# Side-chain replacements in a minibinder against an SCP domain-containing protein

The target is an SCP domain-containing protein from Lithodesmiaceae.

Target sequence: MMTLSEHLVRPSESNMNDNFSPRSKSLPGTWYYSSNHILINDERVERKISPLTRRRDLDEKAREQAEMMANDQKLYYEDPNILTENLSPSHRWLGENVARGKSIRHVHAKLMESTADRANIIDNRFNFMGIGTARGKDGKLYICQLFLG

Starting binder sequence: PLEVNRPRADDDDADRRRRTPAEDARDERRAFGEVSLAIEPIVTPYFAGLLPGFTLADVREALHRMVDEHLAAAASRAELKRRADDLLAEFARR

Predicted starting complex, target first:
């Protein structure tokens, strides 16, 4: 049973005052509570690294990857040329993390414990990110994180 | 040419966690409360015309993805998705 205080807790909301964030159709106004990109940018800001700009086209590529992995019940990387197909402007750096777990909090914690996955999350060479998730029939949340710079 | 950094994907079954069932239950209850509180603030602005460029399907998908991402238990996800769908239907009737 949730306590009364849990019902009264309201996360900060700033989407109406987003002066530096590009607008996104993926999660209006509440993505602060619910998406891995908020957790990623919190890690970066805590380390004094600039936050990444979330892009809808990267989210769509990441979601397609996550859905394929969830359907196959297997983690794998995609061809970088497919991931960056039709993306503009030109980019030099691509990072990809793939993982699965119980929920976004579990996956995020696992990625941050891995030196190699954490390196993509906090790399100052990237400027953009995309996040995609899919819940598999095995009950696990599959995630693909794309970083572009 | 594009420089690519892709660390090796790890199977989550290879890492034995040390969390207790009580800790997992507490985290799930907290996530359930937070996500439950976040549903109406997403729905209300849409029906108030404050989210131009979004469709009802976009809003429903965002709500369902939020639930899928944050709740580990299937029962929790089903309940919050039902609540989100019910609220969307309620607002659509107003």
């Amino acid at each position: 049973m949730m306590t009364l205080s849990e019902h009264l807790v309201r996360p900060s909301e700033s989407n109406m005052n987003d002066n530096f964030s590009p607008r996104s159709k993926s999660l209006p106004g509440t993505w602060y509570y619910s998406s891995n990109h908020i957790l990623i940018n919190d890690e970066r800001v805590e380390r004094k690294i600039s936050p990444l700009t979330r892009r809808r086209d990267l989210d769509e590529k990441a979601r397609e990857q996550a859905e394929m992995m969830a359907n196959d019940q297997k983690l794998y990387y995609e061809d970088p040329n497919i991931l960056t197909e039709n993306l503009s402007p030109s980019h030099r750096w691509l990072g990809e993390n793939v993982a699965r777990g119980k929920s976004i909090r579990h996956v995020h914690a696992k990625l941050m414990e891995s030196t190699a996955d954490r390196a993509n999350i906090i790399d100052n060479r990237f400027n953009f990110m995309g996040i995609g998730t899919a819940r598999g029939k095995d009950g696990k949340l599959y995630i693909c994180q794309l970083f572009l710079g | 040419p594009l420089e690519v950094n892709r660390p090796r994907a790890d199977d989550d079954d290879a890492d034995r966690r040390r969390r207790t069932p009580a800790e997992d239950a507490r985290d799930e209850r907290r996530a359930f409360g937070e996500v439950s509180l976040a549903i109406e603030p997403i729905v209300t602005p849409y029906f108030a015309g404050l989210l131009p460029g979004f469709t009802l399907a976009d809003v429903r998908e965002a709500l369902h993805r939020m639930v899928d991402e944050h709740l580990a238990a299937a029962a929790s996800r089903a309940e919050l998705k039902r609540r989100a769908d019910d609220l969307l239907a309620e607002f659509a009737r107003r």

All structures and binding outcomes described here are computed, and none is measured experimentally.

## 1. P7R

P7R, in the binder's strand, is expected to enhance affinity and becomes the running best. Pro7 rests against target Ala116 and Asp117, with a hydrogen bond from its backbone to target Tyr77. With Arg7 the pose shifts: its backbone pairs with target Glu96 and Val98, while its side chain bonds to the Ala116 backbone and lies against Asp117. Proline lacks the amide hydrogen used in strand pairing, so its removal probably lets the binder extend further along the target's sheet.

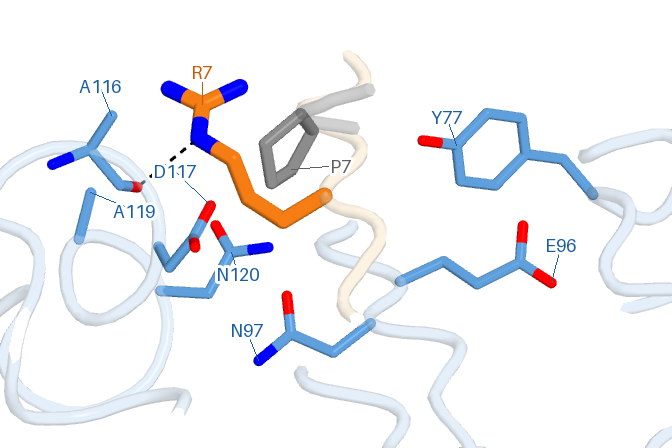
P7R near target Glu96, Ala116 and Asp117, with the old side chain in gray, the new one in orange and target residues in blue. Each close-up shows one of several predicted models, with close polar atoms joined by dashes; the description keeps to bonds found in a majority of the models.

## 2. A14L/D15N

Computed binding is essentially unchanged by the loop replacements A14L/D15N, and neither is kept. Ala14 touches target Lys110, and Asp15 lies near the similarly charged target Glu113, whereas neither new residue holds a lasting contact. Relief of repulsion may offset lost packing, or both may matter little.

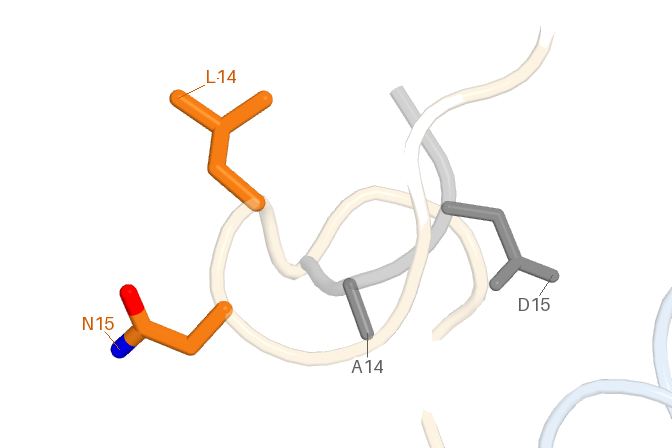
A14L/D15N, with the old binder superimposed on the new pose and no target residue near enough to draw.

## 3. R8I

The strand replacement R8I is comparable to the running best by the score, so Arg8 stays. Arginine lies against target Leu75 and Val98, and isoleucine keeps these contacts while adding target Tyr77. The aliphatic part of arginine seems to cover this hydrophobic patch adequately already.

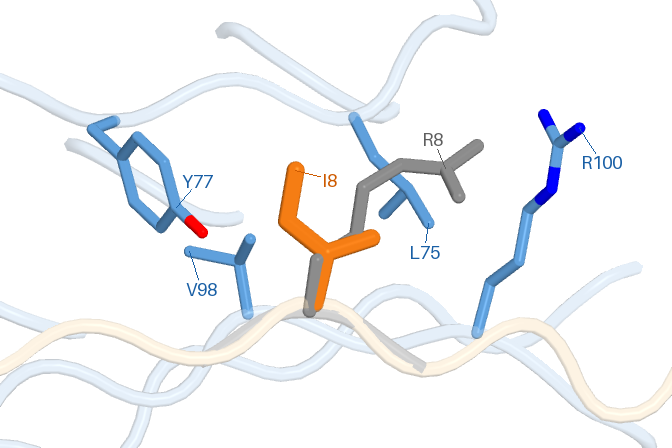
R8I beside target Leu75, Tyr77 and Val98.

## 4. R7K

R7K leaves predicted affinity about the same and is not carried forward. Lys7 preserves the strand pairing with target Glu96 and Val98 and touches target Ala116, but lacks arginine's hydrogen bond to that residue. This suggests that the gain in trial 1 owes more to a backbone able to pair than to anything unique to arginine.

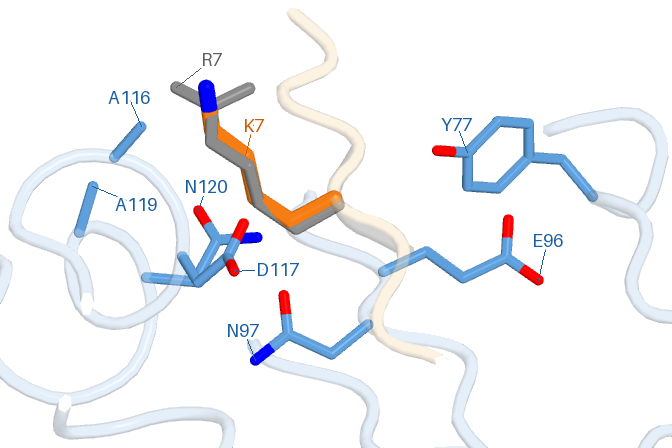
R7K near target Glu96, Ala116 and Asp117.

## 5. A14L

On its own, A14L has no appreciable effect on computed binding, and the running best keeps Ala14. Alanine sits against target Lys110, which the larger leucine only grazes. Added hydrophobic bulk apparently finds nothing to fill from this loop position.

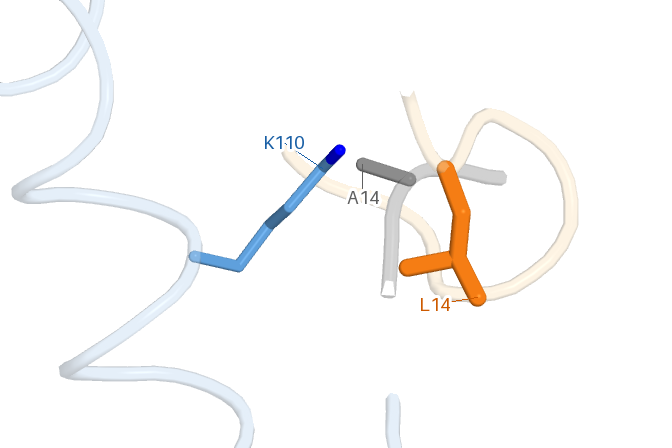
A14L next to target Lys110.

## 6. R19S/V59M

R19S/V59M is superior by the score, and both replacements are carried forward. In the binder's loop, Arg19 has only marginal contact with target His106, whereas Ser19 hydrogen-bonds to target Lys102. In the second helix, Val59 has no persistent partner, and Met59 just reaches target Leu27. Binder Met66 and His70 also gain packing against target Leu8 and Leu4, respectively, although binder Arg65 loses its salt bridge to target Glu67. Removing a positive charge near a lysine and lengthening a nonpolar side chain could each help, but the trial does not separate them.

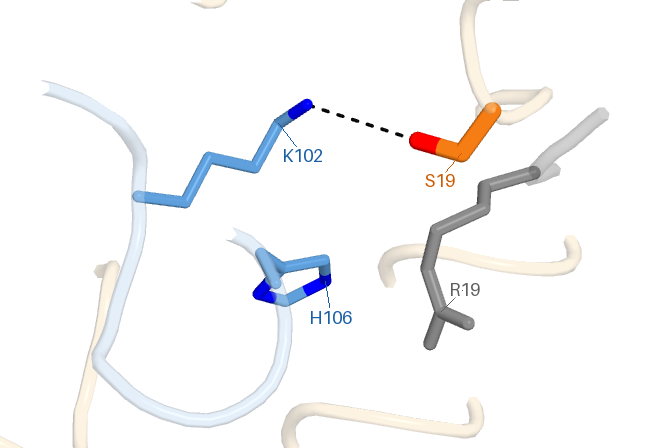
R19S with target Lys102 and His106.

## 7. D11E

Computed binding goes up with D11E, which joins the running best. Just beyond the binder's strand, Asp11 pairs with the backbone of target Arg100, touches target Gly101 and bonds to the backbone of target Lys102. Glu11 retains all of this and adds a salt bridge to Lys102. The extra methylene plausibly brings the carboxylate within reach of the lysine's charge without disturbing the main chain. Elsewhere, binder Ile42 gains contact with target Leu27.

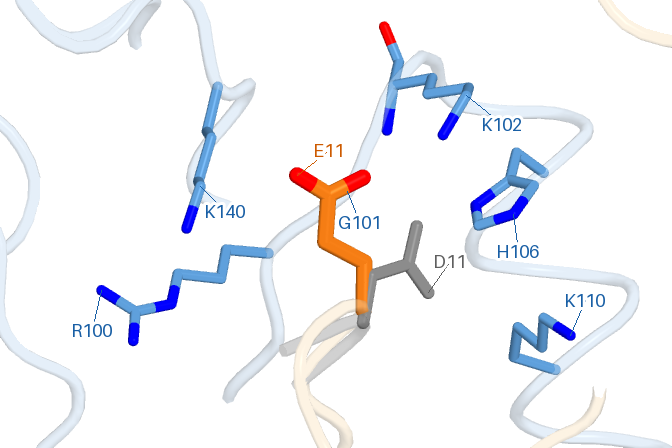
D11E beside target Arg100, Gly101 and Lys102.

## 8. R77D

R77D, in the third helix, is expected to reduce affinity sharply and is discarded. Arg77 lies against target Arg135 despite their like charges, so an acid might seem the better partner, yet the variant yields no reliable bound structure. Arginines can stack through their flat guanidinium groups, and a short aspartate might forfeit such packing, but without a dependable pose the cause remains uncertain.

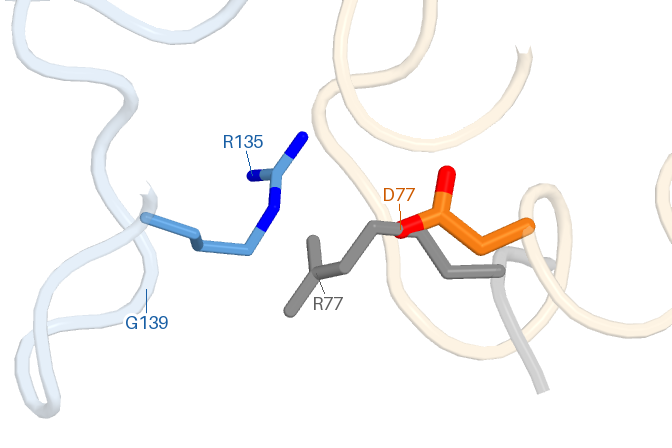
R77D with target Arg135 and Gly139.

## 9. N5Q

With N5Q in the strand, computed binding holds roughly level, and Asn5 is retained. Both residues pair with the backbone of target Leu94 and Glu96 and hydrogen-bond to target Asn120. The longer glutamine also bonds to target Asp123 and Arg125, while binder Ile42 and Met59 lose contact with target Leu27, and binder Phe54 with target Phe20. The new bonds may be offset by these losses or by the cost of displacing water from polar groups.

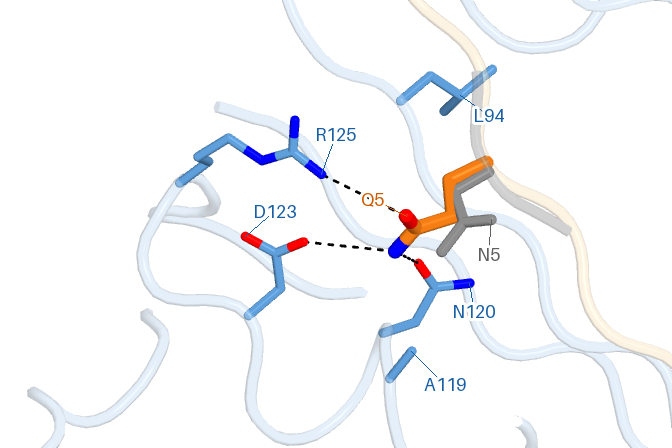
N5Q among target Asn120, Asp123 and Arg125.

## 10. A9F

The strand replacement A9F is expected to enhance affinity and is carried forward. Ala9 pairs with the backbone of target Val98 and Arg100, but its methyl group reaches only target Leu111. Phe9 keeps these contacts and extends to target Ala99, Val107 and Lys110. The ring appears to fill a largely nonpolar recess between the target's strand and helix. Binder Arg65 also regains its salt bridge to target Glu67 and bonds to the backbone of target Thr133.

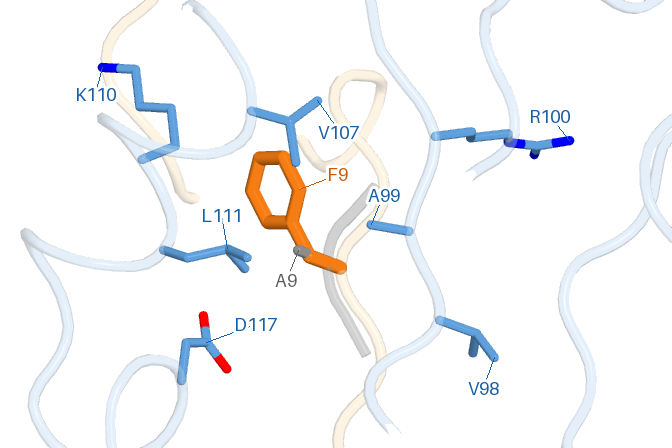
A9F among target Ala99, Val107, Lys110 and Leu111.

## 11. L50G

L50G is neither superior nor inferior by the score, and the running best stands. Leu50, in a binder loop, touches target Met16, while glycine has no side chain and keeps no stable contact. This particular hydrophobic contact therefore seems to contribute little.

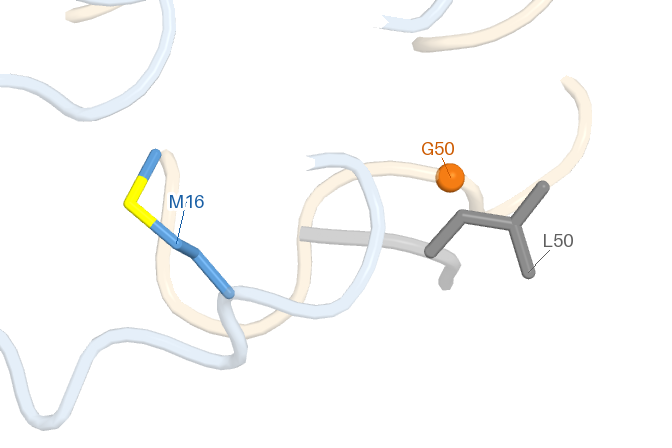
L50G next to target Met16.

## 12. E69V

Computed binding goes down with E69V, in the second helix, so Glu69 stays. Glutamate lies against target Ile104 and Thr133, forming a main-chain hydrogen bond with the former and a side-chain bond with the latter. Valine keeps only the packing against Thr133. Nearby, binder Arg65 loses its bond to the Thr133 backbone, and binder Asp68 its packing against target Arg135. A short, branched, nonpolar residue probably loosens this whole group of interactions.

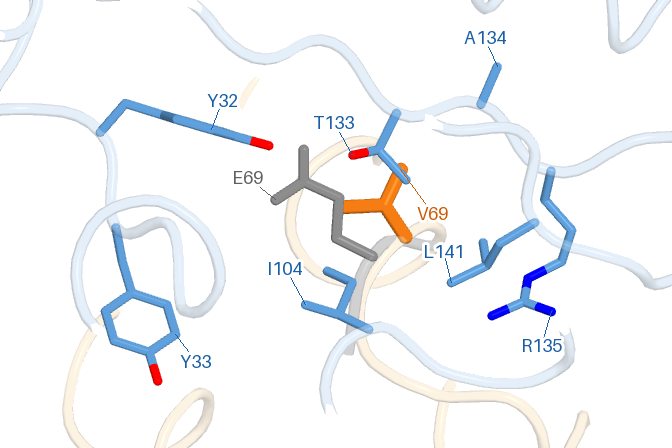
E69V near target Ile104, Thr133 and Arg135.

## 13. P1A/N5L

P1A/N5L makes little difference to predicted affinity, and neither replacement is adopted. At the binder's N terminus, proline and alanine alike only brush target Arg92. Leu5 maintains the backbone bonds of Asn5 but trades the side-chain bond to target Asn120 for contact with target Phe126. Together with N5Q, this suggests that position 5 acts mainly through its backbone.

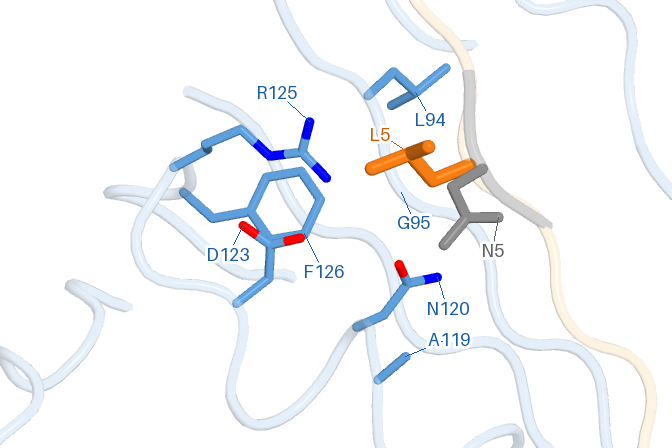
N5L near target Leu94, Asn120 and Phe126.

## 14. D10M

D10M, at the end of the strand, is inferior by the score and is not kept. Both side chains lie against target Leu75 and Arg100, but only aspartate forms a salt bridge with the arginine. Since the packing partners are unchanged, the lost charge pair is the likeliest explanation.

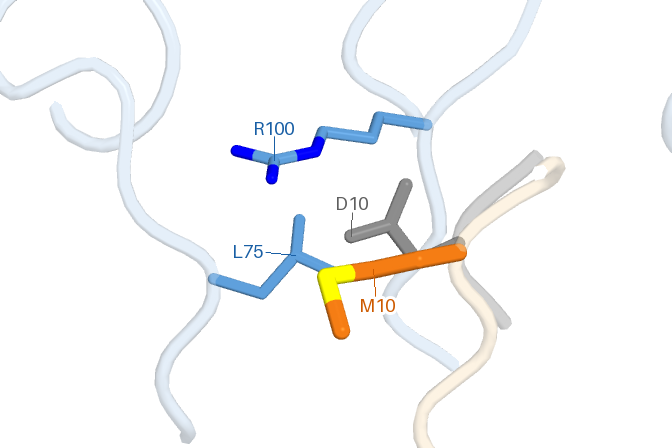
D10M beside target Leu75 and Arg100.

## 15. M59Y

With M59Y, computed binding goes down steeply, and the running best retains Met59. Methionine reaches from the second helix to target Leu27, whereas the tyrosine variant cannot be placed on the target with confidence. Valine and methionine are both accommodated here, so a rigid, bulky ring may crowd the interface or the binder's own fold, although no reliable contacts confirm this.

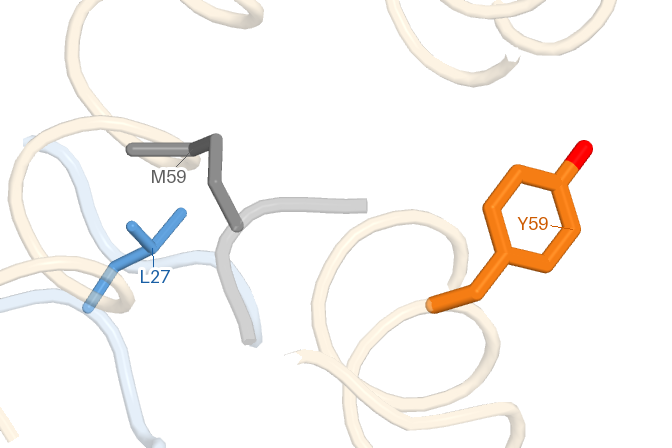
M59Y near target Leu27, with the variant superimposed on the earlier design's pose.

## 16. E34I

Predicted affinity stays much the same with E34I, in the first helix, and the replacement is set aside. Glu34 touches target Leu4 and bonds to its backbone. Ile34 instead meets target His7 and Tyr33, while binder Leu37 takes up contact with Leu4. New packing appears to compensate for the lost polar interaction.

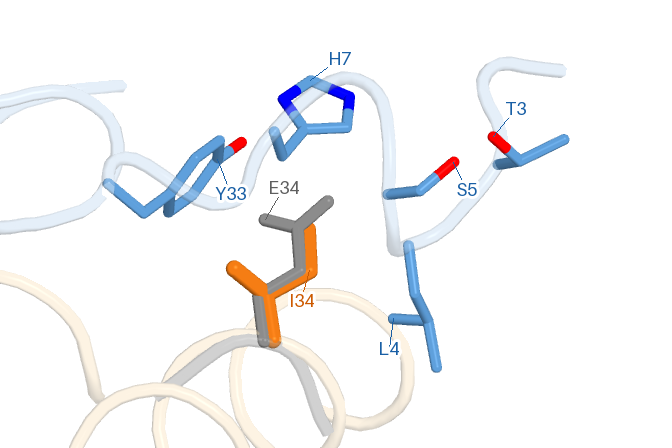
E34I among target Leu4, His7 and Tyr33.

## 17. L2E

L2E, just before the strand, is on a par with the running best by the score and is not adopted. Leu2 spans target Arg92, Trp93 and Leu94. Glu2 concentrates on Arg92, adding a salt bridge and a main-chain hydrogen bond. Broader packing and a local charge pair seem to be of similar value here.

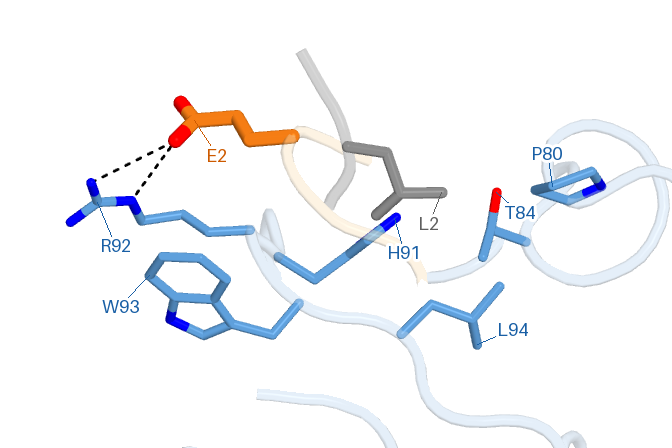
L2E beside target Arg92, Trp93 and Leu94.

## Overall best design

The best design carries P7R/A9F/D11E/R19S/V59M. It is far superior to the start by the score, and its interface is predicted with confidence.

Final binder sequence: PLEVNRRRFDEDDADRRRSTPAEDARDERRAFGEVSLAIEPIVTPYFAGLLPGFTLADMREALHRMVDEHLAAAASRAELKRRADDLLAEFARR

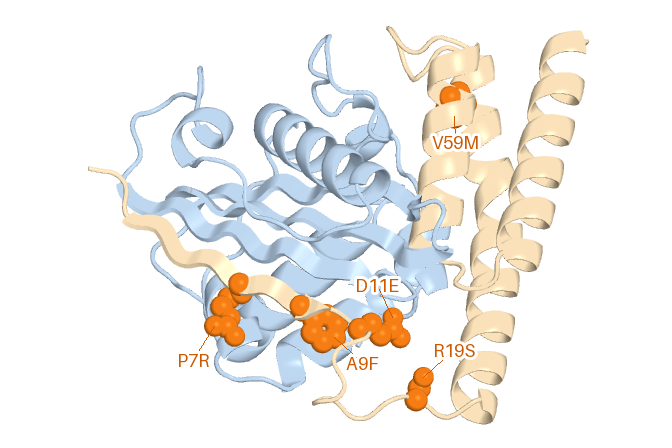
The final complex, with the target in pale blue, the binder in pale orange and side chains that differ from the start as orange spheres.

## What the target wants from a binder

The predictions favor a binder strand that extends the target's sheet, with binder positions 3, 5, 7, 9 and 11 pairing along the target backbone from Arg92 to Arg100. Position 7 does best with an available backbone amide, and arginine and lysine serve similarly. Position 9 benefits from a large hydrophobic side chain, here phenylalanine, against target Val107 and Leu111. Acids are favored next to it: Asp10 for target Arg100, and the longer Glu11 for target Lys102.

Beyond the strand, the predictions favor binder Glu69 against target Ile104 and Thr133, and binder Arg77 against target Arg135 despite the shared charge. Binder Ser19 and Met59, facing target Lys102 and Leu27, are favored as a pair. Binder positions 2, 5, 8, 14, 34 and 50 tolerate the alternatives tried, and added contacts there bring no clear computed gain.

The choices predicted to be unfavorable are proline at position 7, nonpolar replacements for Asp10 or Glu69 and, most strongly, tyrosine at position 59 or aspartate at position 77.